# Fitting an antibody Fv to the UPF0125 protein Q7A_2179

An arginine on a helix of the bacterial UPF0125 protein Q7A_2179 marks the site studied here. In the starting antibody Fv, two consecutive residues of the CDR-H3 loop hydrogen-bond to it through their backbone. All structures and binding outcomes here come from prediction, and none has been measured.

Target sequence: MEHVNSELITVEVAYALPDEQVILSLEVPDKTSVEQAIKRSGILERYPQINLETDKVGIFGKICKLNATLSPKDRIEIYRPLIADPKESRRQKAEMEKKNKTAEAASD

Starting design: VH: QVQLVQSGAEVKKPGASVKVSCKAFGYISTDDGIHWVRQAPGQGLEWVGWINEDSGLTNYAQKFQGRVTMTRDTSISTAYMELSRLRSDDTAVYYCARLDNGRGAFDIWGQGTMVTVSS VL: DIQMTQSPSSVSASVGDRVTIACRASESIGYSLNWYQQRPGKAPQLLIYAASHLESGVPSRFSGSGSGTDFTLTINSLQPEDFATYYCQQALSLPFTFGGGTKLEIK

Predicted complex (target, then binder):
């Protein structure tokens, strides 16, 4: 029985917030699926609102399936749903600006 | 080069609380996390929980939910785990460990803190 | 939660032997499997990450293999310093979970 030692590749998992983009870098074997890389990255624990059953994912702007395999330096993008309600969009932006000011003050 | 140094051993009575500290020396990336893992005498390893150093977000194993609180003080590079309503089966060595996010593994461990719960 | 089952719970072997330790996950974890060595009275130390990749400074007599649900740690040419307990650990999702451990006794 042959031992297969897959090479590690570096990939990124990105999630866009209203006023910033979060990008996590990780090393995975070259046969790792998009779903497994997202789970391994820790991004789901950082952003519990992400739901892979409903949220779209893509690689470099093109939608892909969760079982797609990765290539070196791929960036997996987790998309937020489009918000068509102008009041909700303004509310989310205001909350993000408040969060950014709180984080900035804490870093001082 | 990174080192995690934990507070000393504790002896507590049932019903009390204990707070264990874990101070980091050297650089720890904001993408890396501090986890707590315990080991009862003669037993295996059990994950207790995690705190994100940057955001302060926490996740606890279900059996500790409601009894454990993890905090951090970024100004002194120190994480804390407080376990309340102690009982005899909480007797264990409590480790803090760094999860290196790139490799997805605990590459640096504190020396452990023995917490003994007895009447 | 992902359960990790490790076997055997203990093994007795001689210096120079080849030892194999098995670890099984209750659901697929891909390659997100780590191995740790714990010497008596010490904290665990990382041996292998991503199922098969040796941590820096780990002797080449250690190797890991497997993916999905079935994983193996192999120690070739067992040395006296390899007396320890070995744990597998899934790193795919919280809560992280460990195998029950395998105590390796030399001679």
């Amino acid at each position: 029985m042959e031992h297969v030692n897959s090479e590690l590749i570096t990939v990124e998992v990105a999630y866009a917030l209203p006023d910033e983009q979060v990008i996590l870098s990780l090393e995975v074997p070259d046969k790792t699926s998009v779903e497994q890389a997202i789970k391994r990255s820790g991004i789901l624990e950082r952003y519990p609102q992400i739901n892979l059953e409903t949220d779209k994912v893509g690689i470099f702007g093109k939608i892909c399936k969760l079982n797609a395999t990765l290539s070196p330096k791929d960036r997996i993008e987790i998309y937020r749903p489009l918000i068509a309600d102008p009041k909700e969009s303004r509310r989310q932006k205001a909350e993000m600006e408040k969060k950014n000011k709180t984080a900035e003050a804490a870093s001082d | 080069q990174v080192q995690l140094v934990q507070s000393g051993a504790e002896v507590k009575k049932p019903g009390a609380s204990v707070k264990v500290s874990c101070k980091a020396f050297g650089y720890i990336s904001t993408d890396d996390g501090i986890h707590w893992v315990r080991q009862a005498p003669g037993q295996g390893l059990e994950w207790v929980g995690w705190i994100n150093e940057d955001s302060g977000l926490t996740n606890y194993a279900q059996k500790f939910q409601g009894r454990v609180t993890m905090t951090r003080d970024t100004s002194i590079s120190t994480a804390y785990m407080e376990l309340s309503r102690l009982r005899s089966d909480d007797t264990a060595v409590y480790y803090c460990a760094r999860l290196d996010n790139g490799r997805g593994a605990f590459d640096i461990w504190g020396q452990g803190t023995m917490v003994t719960v007895s009447s | 939660d992902i359960q990790m089952t490790q076997s055997p719970s203990s093994v007795s072997a001689s210096v120079g032997d080849r030892v194999t330790i098995a670890c099984r996950a209750s659901e697929s974890i891909g390659y997100s499997l780590n191995w740790y060595q714990q010497r008596p009275g010490k904290a665990p130390q990382l041996l292998i990450y991503a199922a098969s990749h040796l941590e820096s400074g780990v002797p080449s007599r250690f190797s890991g293999s497997g993916s999905g649900t079935d994983f193996t740690l192999t120690i070739n040419s067992l040395q006296p310093e390899d007396f320890a307990t070995y744990y597998c650990q899934q790193a795919l999702s919280l809560p992280f979970t460990f195998g029950g451990g395998t105590k390796l006794e030399i001679k």

Binder residues carry H: for the heavy chain or L: for the light chain and are numbered sequentially along each. Target residues, such as that arginine, Arg40, have no prefix. Each variant is built on the running best and compared with it.

## L:S32F

What happens when a small serine in CDR-L1 becomes phenylalanine?

Prediction: The change is expected to enhance affinity greatly, and the variant becomes the running best. L:Ser32 only grazes Arg40, whereas the phenyl ring lies against Val28, Pro29, Thr32, Gln36 and Arg40. It probably fills an empty hollow, covering nonpolar residues and the carbon stems of polar ones. Farther away, H:Asp54 gains a salt bridge with Arg46, and H:Leu57 meets Pro48.

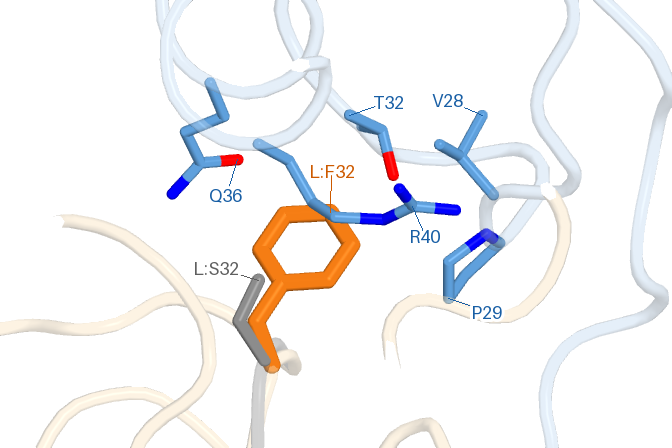
L:S32F with the old binder laid onto the new pose, showing the old side chain in gray, the new in orange, and target residues Val28, Pro29, Thr32, Gln36 and Arg40 in blue. Each close-up shows one of several predicted models, with close polar atoms joined by dashes; the text follows the consensus of the predictions, so the two can differ.

## H:N101P/H:G102A

How does CDR-H3 respond to proline and alanine in place of asparagine and glycine?

Prediction: Together they are predicted to diminish binding, so the running best stands. Both positions keep their backbone hydrogen bonds to Arg40, and H:Ala102 retains the one to Glu27. The bond from H:Asn101 to the backbone of Ser41 disappears. That loss or a stiffer loop could be responsible, but this variant alone cannot separate the two changes.

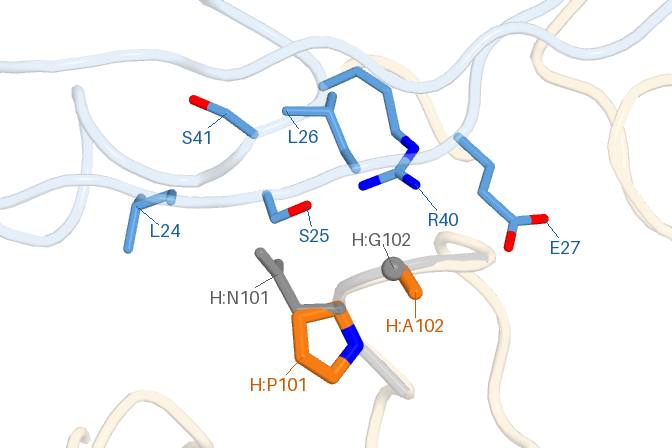
H:N101P/H:G102A beside target residues Leu24 to Glu27, Arg40 and Ser41.

## H:G102A

What does the same alanine do by itself?

Prediction: Alone, it is predicted to boost binding, and it is carried forward. The backbone bonds to Glu27 and Arg40 persist, while H:Leu57 leaves Pro48 and L:Ser52 loses a hydrogen bond to Asn5, so the contacts do not explain the gain. Alanine is less flexible than glycine and may steady the loop in its bound shape. The result also points to proline as the liability in the previous pair.

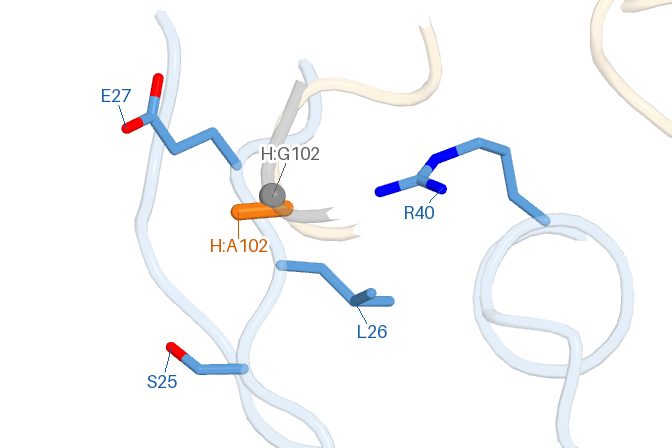
H:G102A with target residues Ser25, Leu26, Glu27 and Arg40.

## H:L99F

Does it matter whether this CDR-H3 position holds leucine or phenylalanine?

Prediction: Affinity is expected to stay about level, and leucine remains. H:Leu99 has no consistent contact with the target, and the larger ring merely brushes Arg40, apparently burying too little surface to count.

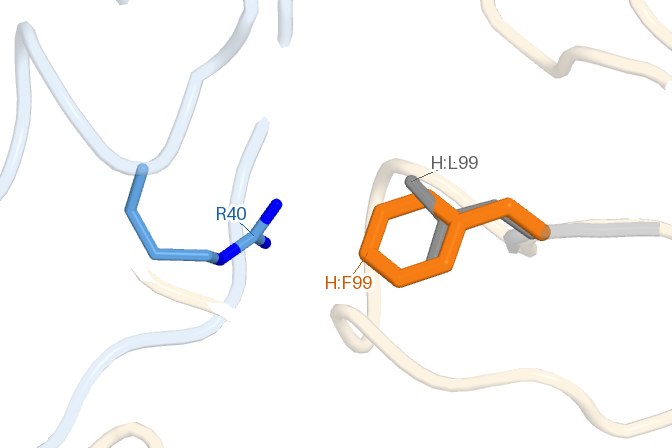
H:L99F near the target's Arg40.

## H:G104P

What follows when proline replaces the remaining glycine of CDR-H3?

Prediction: This is expected to reduce affinity sharply, and the variant is dropped. H:Gly104 makes only faint contact with Arg40. With proline, the complex cannot be modelled reliably, so there are no new contacts to interpret. The loop may need the small size of glycine, or backbone angles that proline cannot adopt.

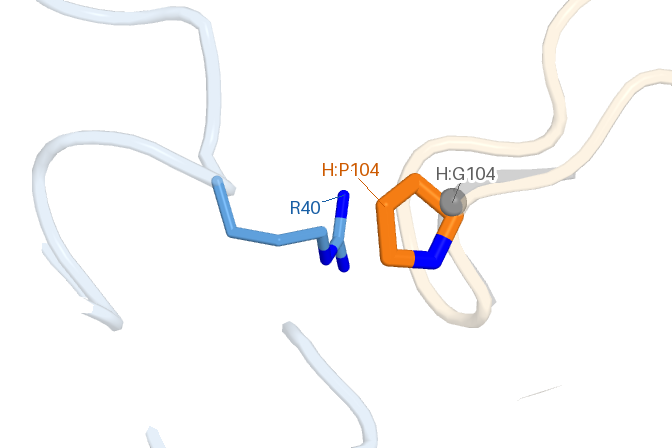
H:G104P laid onto the earlier design's pose, with the target's Arg40.

## H:T30D

What comes of exchanging a CDR-H1 threonine for negatively charged aspartate?

Prediction: Binding is predicted to be much the same, and the change is not kept. H:Thr30 skims Arg46, but the aspartate finds no lasting partner. Placing opposite charges in one neighborhood does not guarantee a salt bridge.

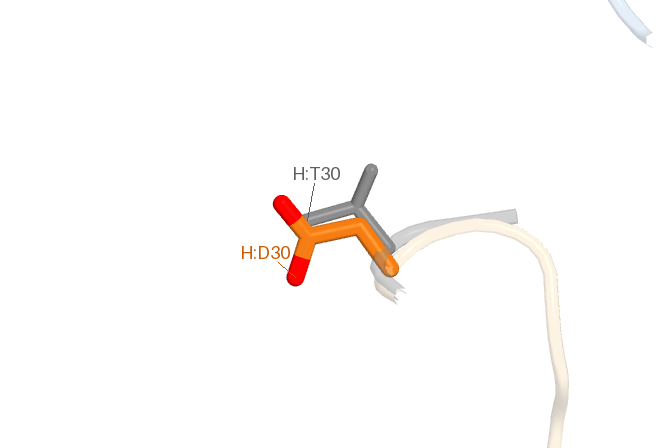
H:T30D, with no target residue near enough to be drawn.

## L:Y31M

How does flexible methionine compare with tyrosine in CDR-L1?

Prediction: Expected affinity hardly moves, so tyrosine stays. L:Tyr31 rests on Pro29. Methionine preserves that contact and reaches Ser6, while L:Leu92 picks up Gln36. A pliable nonpolar chain seems able to cover the proline about as well as the ring does, though the added contacts bring no clear benefit.

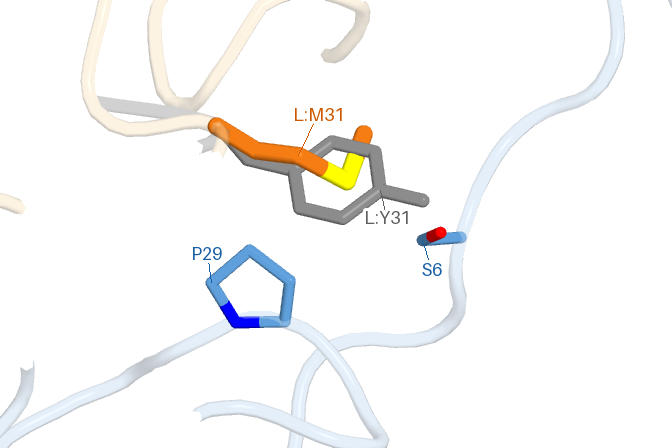
L:Y31M beside target residues Ser6 and Pro29.

## H:W50H/H:L57Y

What if CDR-H2 trades tryptophan for histidine and leucine for tyrosine at once?

Prediction: The pair is expected to enhance affinity, and both changes enter the running best. H:Trp50 has only a marginal contact with Glu45 by now, and histidine makes no steady one. Where H:Leu57 lies against Arg46, tyrosine spans both Glu45 and Arg46. A broad ring with a polar tip plausibly suits these long, charged side chains, but neither change is tested alone, so the credit belongs to the pair.

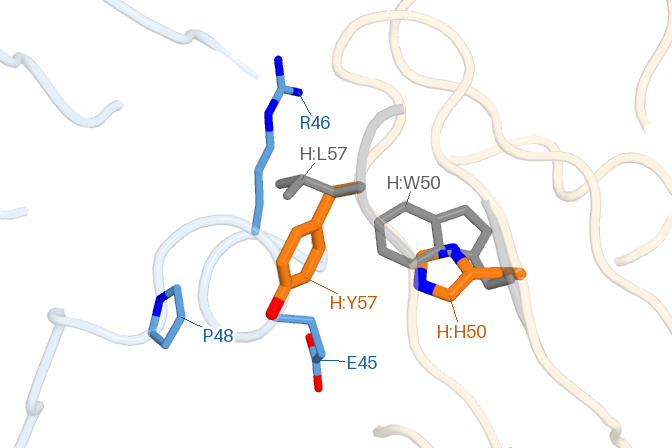
H:W50H/H:L57Y with the old binder laid onto the new pose, showing target residues Glu45, Arg46 and Pro48.

## H:Y57P

And if that new tyrosine becomes proline?

Prediction: Proline is predicted to diminish binding, and tyrosine is retained. Contact with Arg46 survives, but contact with Glu45 is lost. This fits the idea that reaching across both helix residues is useful, although proline could also distort CDR-H2.

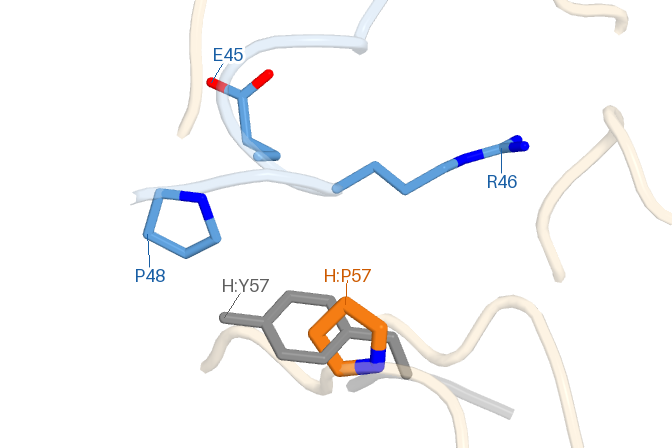
H:Y57P with target residues Glu45, Arg46 and Pro48.

## H:G104Y

How does tyrosine fare in place of the CDR-H3 glycine?

Prediction: It is predicted to diminish binding severely, so glycine stays. The light touch of H:Gly104 on Arg40 again gives way to a complex with no trustworthy arrangement. Since two very different replacements behave alike, tight space or a backbone shape peculiar to glycine is the likely reason.

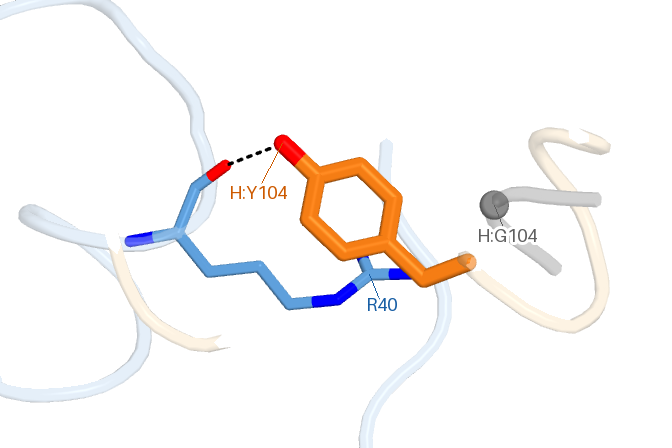
H:G104Y and the target's Arg40.

## H:D54I

What is the effect of swapping a CDR-H2 aspartate for nonpolar isoleucine?

Prediction: The swap is expected to leave affinity roughly unchanged, and it is not adopted. The salt bridge from H:Asp54 to Arg46 vanishes, and isoleucine puts no stable contact in its place. Surface salt bridges often contribute little because water serves the separated charges nearly as well, which may be the case here.

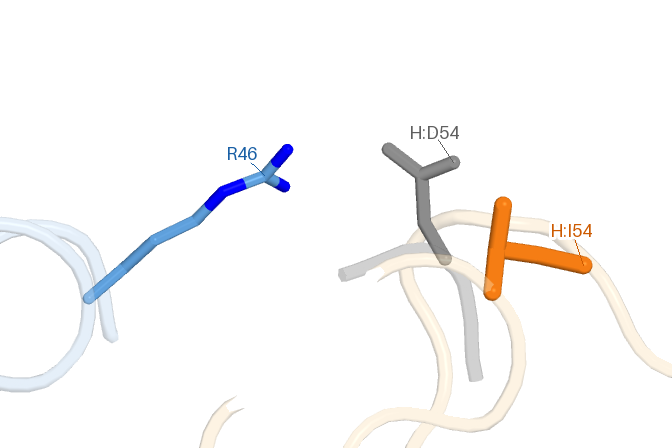
H:D54I near the target's Arg46.

## L:G30D

What does aspartate do in place of the glycine in CDR-L1?

Prediction: It is expected to reduce affinity and is set aside. L:Gly30 scarcely reaches Gln36, whereas aspartate presses against it, so contact alone does not explain the decline. Partly burying a charge without a partner may be costly, or the loop may prefer the freedom of glycine.

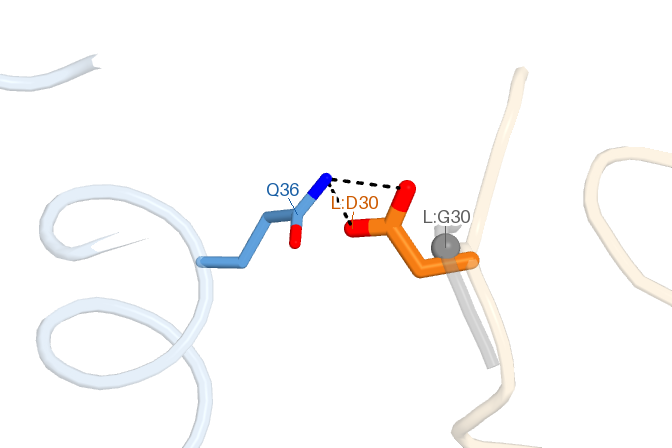
L:G30D beside the target's Gln36.

## L:L92V

What happens when a CDR-L3 leucine is shortened to valine?

Prediction: The shorter side chain is predicted to diminish binding, leaving the running best as it is. L:Leu92 nestles against Lys39 and Arg40, which valine only just reaches, and L:Phe32 also loses its contact with Thr32. The length of leucine probably lets it cover the nonpolar stems of the two basic residues.

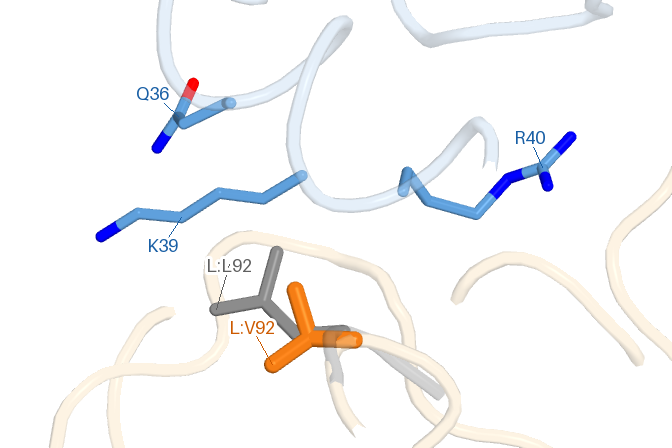
L:L92V with target residues Gln36, Lys39 and Arg40.

## L:Y31H

How does a different ring, histidine, compare with the CDR-L1 tyrosine?

Prediction: Histidine is expected to reduce affinity, so tyrosine keeps its place. Both rings sit on Pro29, and the contacts show no obvious cause. Because methionine is tolerated here, a reasonable inference is that Pro29 favors more nonpolar surface than the smaller, more polar histidine offers.

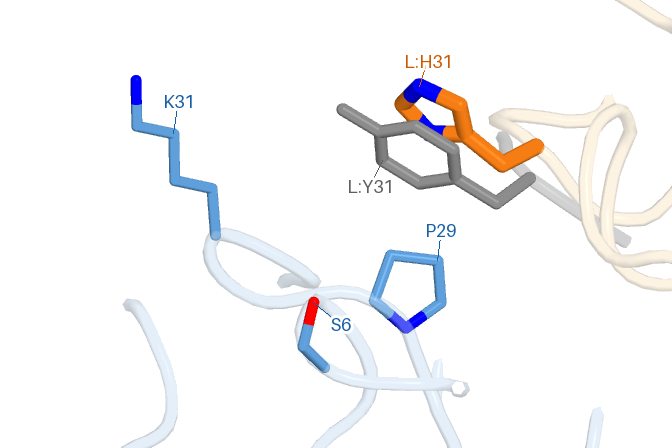
L:Y31H with target residues Ser6, Pro29 and Lys31.

## H:E53P/H:N101H

What results from proline for a CDR-H2 glutamate, together with histidine for the CDR-H3 asparagine?

Prediction: Predicted binding holds about steady, and neither change is kept. Neither H:Glu53 nor its replacement engages the target consistently. H:His101 keeps the backbone bond to Arg40 and exchanges the hydrogen bond to Ser41 for packing against Leu24 and Ser41. Elsewhere, L:Leu94 gains a backbone hydrogen bond to Glu45, H:Asp31 leaves Leu24, and H:Asp54 loses its salt bridge with Arg46. Gains and losses may cancel, though the separate effects are unknown.

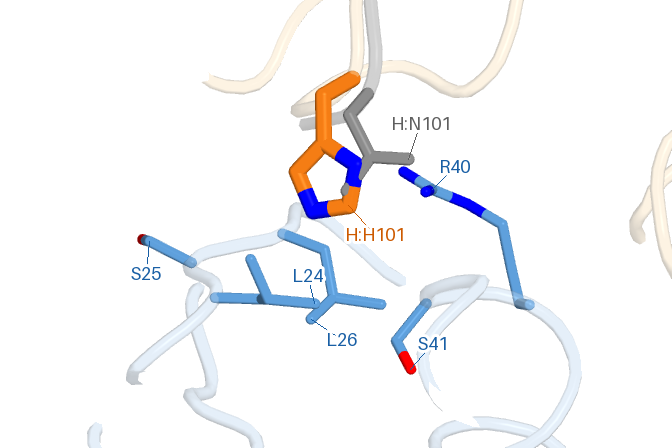
H:N101H with target residues Leu24, Ser25, Leu26, Arg40 and Ser41.

## The final design and what the target favors

The best design overall carries L:S32F/H:G102A/H:W50H/H:L57Y and is predicted to bind far better than the start.

Final design: VH: QVQLVQSGAEVKKPGASVKVSCKAFGYISTDDGIHWVRQAPGQGLEWVGHINEDSGYTNYAQKFQGRVTMTRDTSISTAYMELSRLRSDDTAVYYCARLDNARGAFDIWGQGTMVTVSS VL: DIQMTQSPSSVSASVGDRVTIACRASESIGYFLNWYQQRPGKAPQLLIYAASHLESGVPSRFSGSGSGTDFTLTINSLQPEDFATYYCQQALSLPFTFGGGTKLEIK

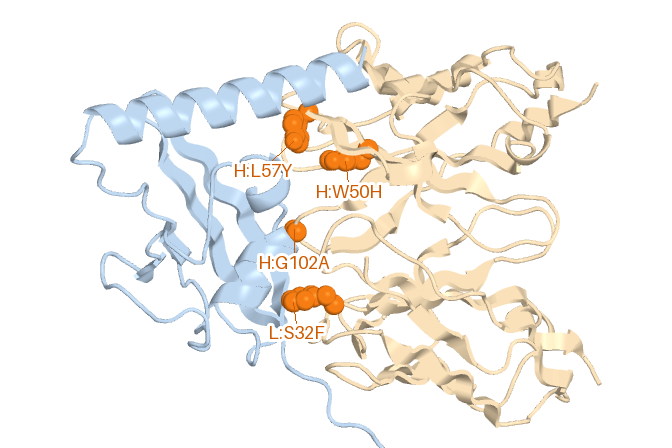
The whole final complex, with the target in pale blue, the binder in pale orange and the side chains that differ from the start as orange spheres.

The predictions favor a binder that surrounds Arg40 with both packing and backbone hydrogen bonds. On the light chain, that means the large aromatic L:Phe32 between Pro29 and the helix, the long aliphatic L:Leu92 against Lys39 and Arg40, and tyrosine or methionine at L:31 over Pro29. In CDR-H3, H:Asn101 and H:Ala102 supply bonds to Arg40, Ser41 and Glu27, with alanine preferred to glycine.

At Glu45 and Arg46, the models favor the broad ring of H:Tyr57, in company with H:His50, while the salt bridge from H:Asp54 appears dispensable. L:Tyr49 and L:His53 on Leu8, and L:Leu94 on Glu45, extend the interface but remain untested.

The predictions argue against replacing H:Gly104, placing proline at H:57 or H:101, shortening L:Leu92, or introducing aspartate at L:30 or histidine at L:31. Although this site is rich in charged residues, they favor well-fitted side chains over added charge.